Point mutations in a nanobody modelled against an EthD domain-containing protein

The starting design was a 112-residue nanobody (VHH) that sat against a helix and the neighbouring strands of its target, an EthD domain-containing protein from Pseudonocardiaceae. All structures and binding effects described here were computed, and none was measured. Residues are numbered sequentially along each chain, not by an antibody scheme.

Target sequence: MIKYIALYRRPSDPDFDARYLASHLPLVAKTPGLVRTELGRVTRTYLPGFLGDAEPHLIAEMYFESHESMRAALRTPEWKAAGENLAEIGGIELVAMFAAEILDYSAPDADR

Starting nanobody sequence: EVQLVESGGGLVQAGGSLRLSCVASGISISRSVLAWYRQPPGNERDWVATIVGDETYYADSVKGRFTVSRDNAKNTLYLQMNSLEPEDTATYYCWDLNRNIWGQGTLVTVSS

On the helical side of the site, nanobody Tyr57 of CDR2 lay across target Asp17, Ala18 and Leu21, and Thr50 also touched Leu21. Framework Trp47 rested on target Ala22, while framework Tyr37 hydrogen-bonded to the backbone of that alanine and leaned on Pro26. In CDR3, Trp95 covered target Leu25, Pro26 and Ala29, Leu97 met Leu25, and Asn100 lay against Ala29 and hydrogen-bonded to its backbone.

On the strand side, nanobody Val33 of CDR1 touched target Leu39, and Asn98 was hydrogen-bonded to the backbone of target Thr37. Target Arg41 formed a salt bridge with nanobody Glu55 and a hydrogen bond with Tyr57. Each design below was made from, and compared with, the best one so far, called the current lead. Mutations always refer to the nanobody.

The first design carried Leu97Asp in CDR3, which was predicted to destabilize binding. Leucine had packed against target Leu25, whereas the aspartate design could not be placed on the target with confidence. A carboxylate is costly to strip of water beside a hydrocarbon side chain, which may account for the result.

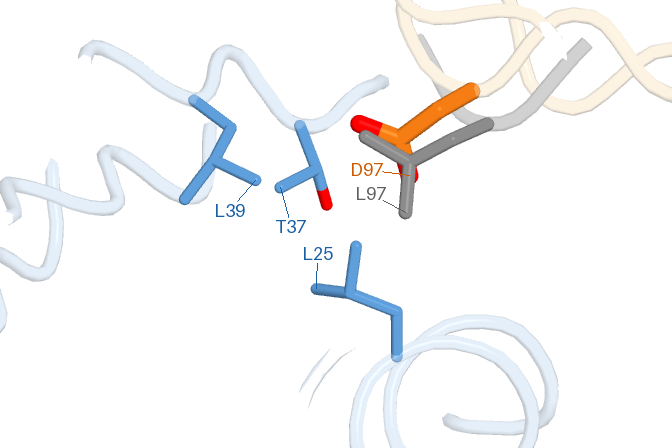
Leu97Asp near target Leu25, Thr37 and Leu39, with the old side chain in gray, the new one in orange and target residues in blue. These views use one predicted model apiece and draw its polar contacts as dashes; a bond that most other predictions lack is treated as absent in the text.

Leu97Val, at the same position, amounted to a predicted loss for binding. Valine kept the hydrophobic character of the leucine that had touched target Leu25, but it is shorter and branches next to the backbone. No reliable complex emerged, suggesting that hydrophobicity alone did not satisfy this position. The starting design remained the current lead.

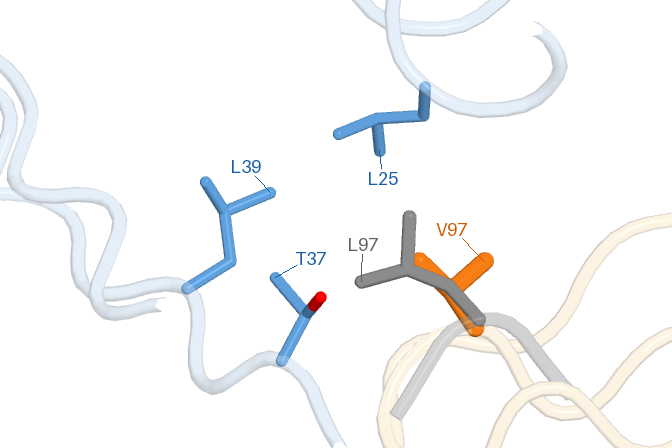
Leu97Val shown with target Leu25, Thr37 and Leu39.

Following Thr50Val in CDR2, modelled binding was reduced. Threonine had rested on target Leu21, and with valine the binding mode became uncertain. The two residues have nearly the same shape, so the hydroxyl may have mattered, although it had no identified partner on the target.

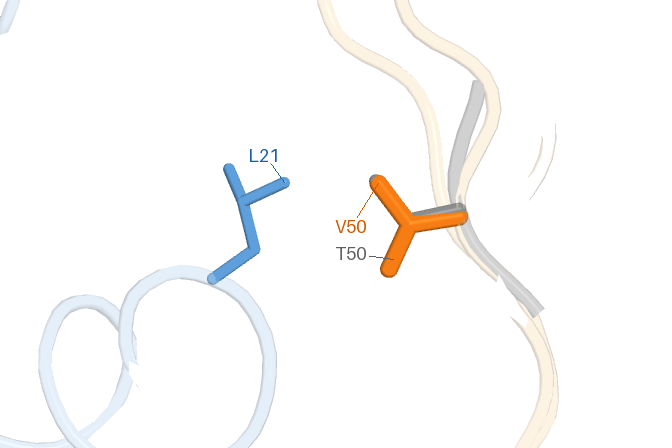
Thr50Val beside target Leu21.

For this nanobody, Asp54Tyr/Leu97Ser was predicted to help binding greatly. Position 54 in CDR2 made no persistent target contact as either aspartate or tyrosine. At position 97, the packing of leucine on target Leu25 gave way to a backbone hydrogen bond between Ser97 and target Thr37. A small, neutral residue may have let CDR3 settle closer to the strand, but neither mutation was tested alone, so the gain belonged to the pair. This design became the current lead.

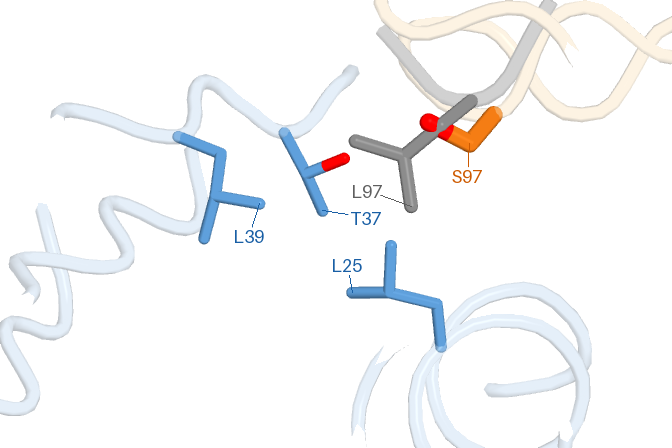
Leu97Ser with target Leu25, Thr37 and Leu39.

When Arg99Tyr was tried in CDR3, computed binding dropped. Arginine had packed against target Arg36, and tyrosine did the same. An aromatic ring can stack well on a guanidinium group, and the mutation removed a pairing of like charges, so the contacts did not explain the decline.

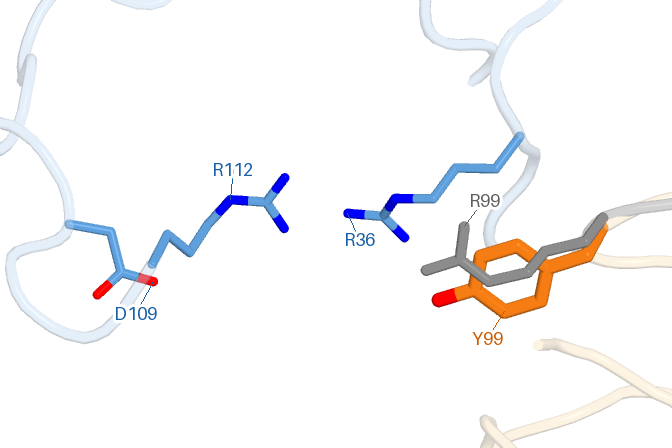
Arg99Tyr among target Arg36, Asp109 and Arg112.

Arg99Lys was predicted to stabilize binding. Lysine kept the positive charge but, unlike arginine, held no lasting contact with target Arg36 or any other target residue. The interface also shifted elsewhere: nanobody Val33 gained packing on target Leu25 and Trp47 on target Ala18, while Ser97 and Asn98 lost their hydrogen bonds to target Thr37. Since both arginine and tyrosine had leaned on Arg36, releasing that contact may have allowed a better seat on the helix. Arg99Lys was carried forward in the current lead.

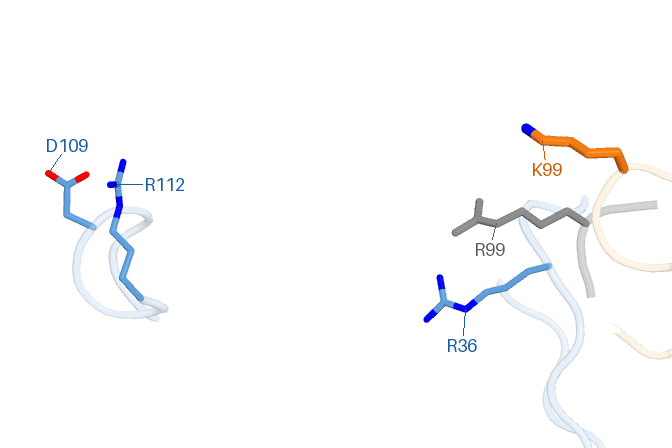
Arg99Lys among target Arg36, Asp109 and Arg112.

Val33Thr/Tyr57Leu, spanning CDR1 and CDR2, represented a large predicted loss for binding. Val33 had touched target Leu25, and Tyr57 had covered target Asp17, Ala18 and Leu21 while hydrogen-bonding to Arg41. The double mutant had no dependable placement. Leucine offers neither the flat ring nor the hydroxyl of tyrosine, and threonine would bring a polar group near Leu25, so either change could have been responsible.

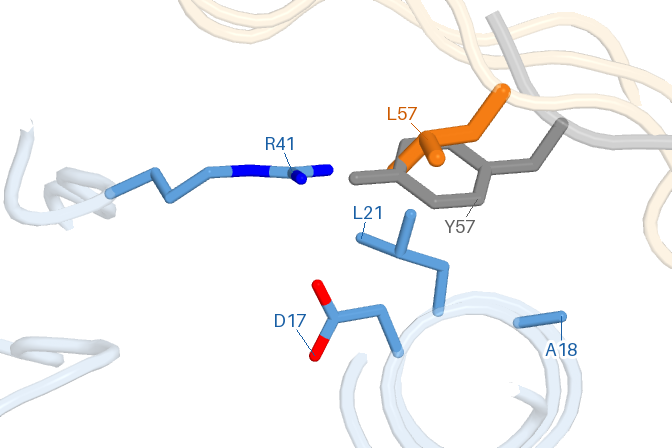
Tyr57Leu with target Asp17, Ala18, Leu21 and Arg41.

After Val33Tyr/Thr50Gln, expected binding was sharply reduced. The compact side chains at these positions had met target Leu25 and Leu21, respectively, and the model found no convincing arrangement for their replacements. Both new residues are larger and may have crowded the helix, though their effects could not be separated.

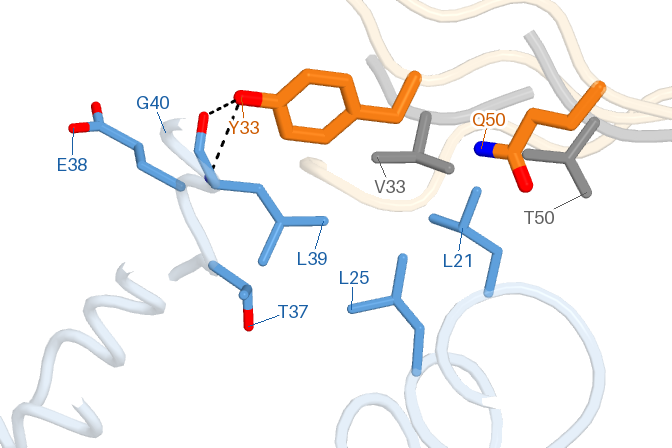
Val33Tyr/Thr50Gln with target Leu21, Leu25 and the stretch from Thr37 to Gly40.

Glu55Trp/Asn100Tyr was predicted to hinder binding severely. In the current lead, Glu55 of CDR2 formed the salt bridge with target Arg41, and Asn100 of CDR3 lay against target Ala29. With aromatic residues at both positions, the complex was poorly defined. Tryptophan cannot supply the counter-charge for Arg41, and tyrosine may have been too bulky beside Ala29, but the share of each was unknown.

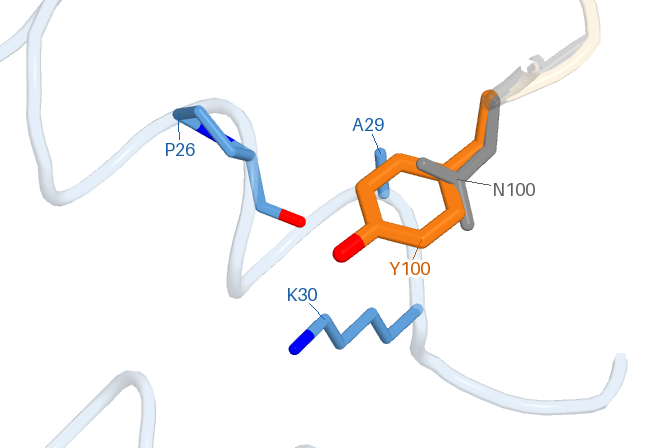
Asn100Tyr, laid onto the earlier design's pose, near target Pro26, Ala29 and Lys30.

With Asn100Pro, binding fell steeply in the model. Proline still packed on target Ala29, as asparagine had, so that contact did not account for the difference. Proline lacks both the side-chain amide and the backbone NH of asparagine and restricts the main chain, any of which could have disturbed CDR3.

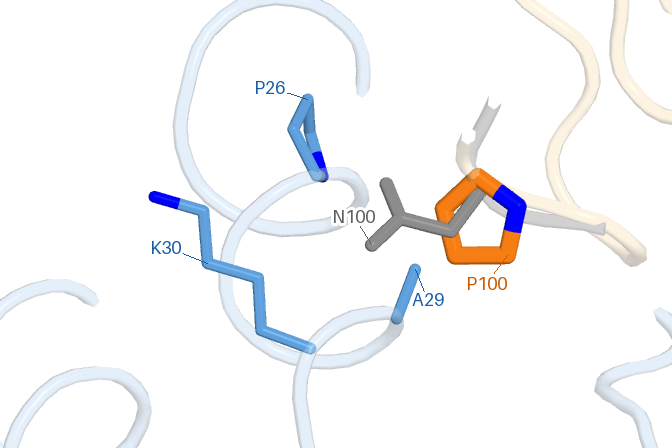
Asn100Pro near target Pro26, Ala29 and Lys30.

Thr50Leu was predicted to be strongly destabilizing for binding. Leucine retained the contact that threonine had made with target Leu21, yet the added hydrocarbon brought no benefit. Together with the earlier valine result, this suggested that position 50 was suited to a side chain that was both compact and polar, even opposite a leucine.

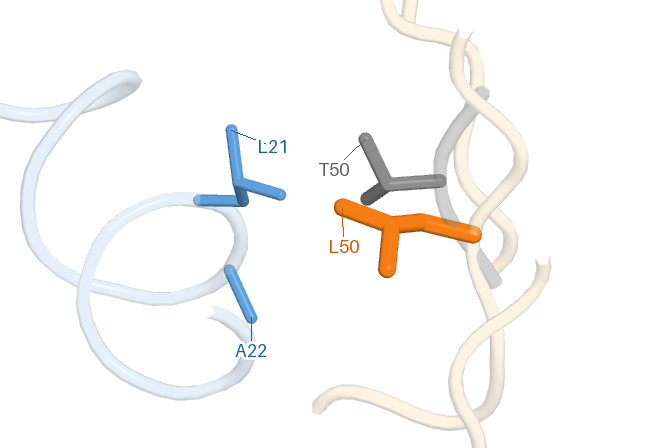
Thr50Leu beside target Leu21 and Ala22.

Asn100Lys came out as a major predicted loss for binding. Asparagine had sat against target Ala29, and the lysine design gave no trustworthy binding mode. A long, positively charged side chain may have been poorly accommodated near target Lys30, or the loss may simply have reflected removal of the asparagine amide.

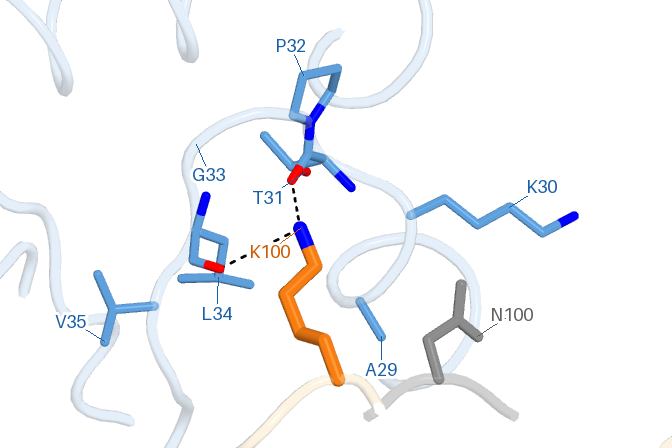
Asn100Lys with the target segment from Ala29 to Val35.

Following Val33Ala in CDR1, predicted binding was enhanced. Valine had packed on target Leu25, whereas alanine only grazed it, so the gain did not come from more contact at this position. Trimming the side chain may have left room for neighbouring residues to settle against the helix. That reading was consistent with the poor showing of the pairs containing threonine or tyrosine here. The design became the current lead, retaining Asp54Tyr, Leu97Ser and Arg99Lys.

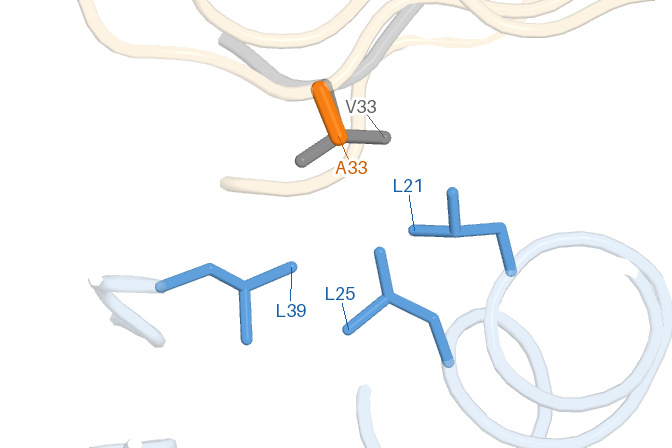
Val33Ala with target Leu21, Leu25 and Leu39.

In this background, Ser97Met was computed to hinder binding markedly. Ser97 by then rested on target Leu25, and methionine left the position of the nanobody unresolved. Although methionine is usually a good partner for leucine, the space may have favored something smaller. The aspartate and valine results likewise suggested little tolerance for charge or for branching near the backbone.

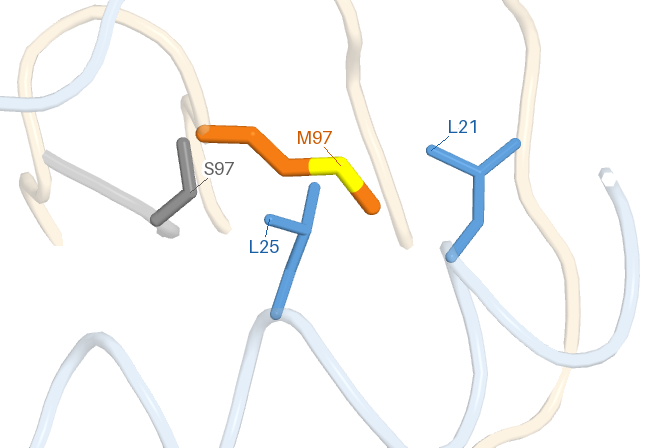
Ser97Met beside target Leu21 and Leu25.

When Ala33Glu/Asn98Gln was tried, modelled binding dropped substantially. Ala33 had only brushed target Leu25, and Asn98 of CDR3 had made similarly faint contact with target Val35, Arg36 and Thr37. No credible complex was obtained with the longer side chains. Glutamate would add bulk and charge between a hydrophobic patch and the nanobody, but a contribution from glutamine could not be excluded.

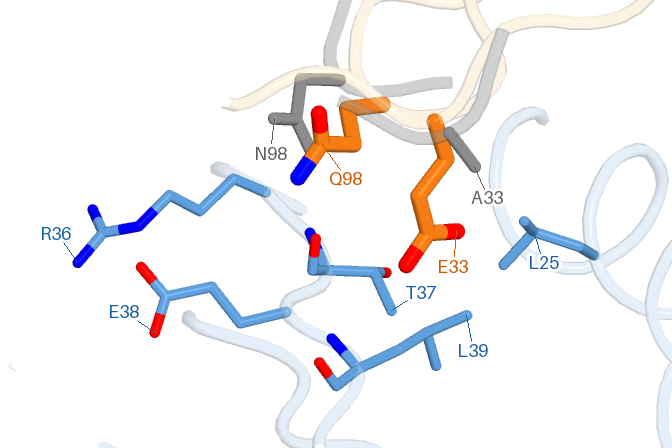
Ala33Glu/Asn98Gln, laid onto the earlier design's pose, with target Leu25 and Arg36 to Leu39.

Asn100Ser was predicted to destabilize binding heavily. The packing of asparagine on target Ala29 was replaced by an interface too uncertain to interpret. Serine is small, neutral and polar, so bulk or charge alone could not explain all the results at this position. A specific need for the length and amide of asparagine was the more consistent inference.

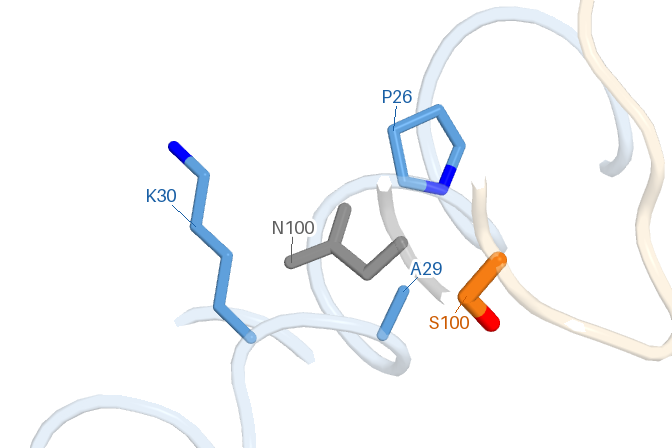
Asn100Ser near target Pro26, Ala29 and Lys30.

The best design overall was Val33Ala/Asp54Tyr/Leu97Ser/Arg99Lys. Its interface was modelled with confidence, and it was predicted to bind far better than the starting design.

Final nanobody sequence: EVQLVESGGGLVQAGGSLRLSCVASGISISRSALAWYRQPPGNERDWVATIVGYETYYADSVKGRFTVSRDNAKNTLYLQMNSLEPEDTATYYCWDSNKNIWGQGTLVTVSS

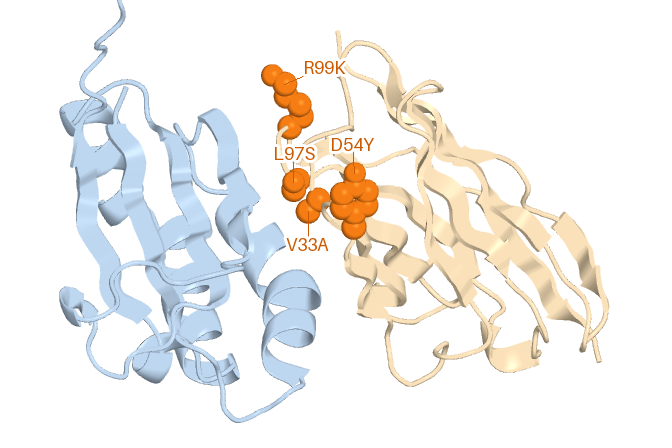
The whole final complex, with the target in pale blue, the nanobody in pale orange and side chains that differ from the start as orange spheres.

Taken together, the predictions favored a nanobody that covered the target helix with aromatic side chains and met the adjacent strand with complementary charges. In the final complex, nanobody Trp95 lay over target Leu25, Pro26 and Ala29, Trp47 over Ala18 and Ala22, and Tyr57 over Asp17, Ala18 and Leu21. Nanobody Tyr37 hydrogen-bonded to the backbone of target Ala22, and Val52 added packing on target Leu21. Target Arg41 was held by Glu55 and Tyr57, and target Glu38 formed a salt bridge with nanobody Arg31. These roles were inferred mainly from the structure, since Glu55 and Tyr57 were changed only in pairs and the others not at all.

Between these anchors, the predictions favored small nanobody residues: alanine at 33 and serine at 97 beside target Leu25, and threonine at 50 against target Leu21. Serine entered together with Tyr54, whose own contribution remained unknown. Asparagine was preferred at 100 against target Ala29, and lysine, clear of target Arg36, at 99. The changes to avoid, on this computed evidence, were hydrophobic replacements at 50, aspartate, valine or methionine at 97, tyrosine at 99 and substitution of Asn100, with further caution about enlarging position 33 or removing the partners of target Arg41.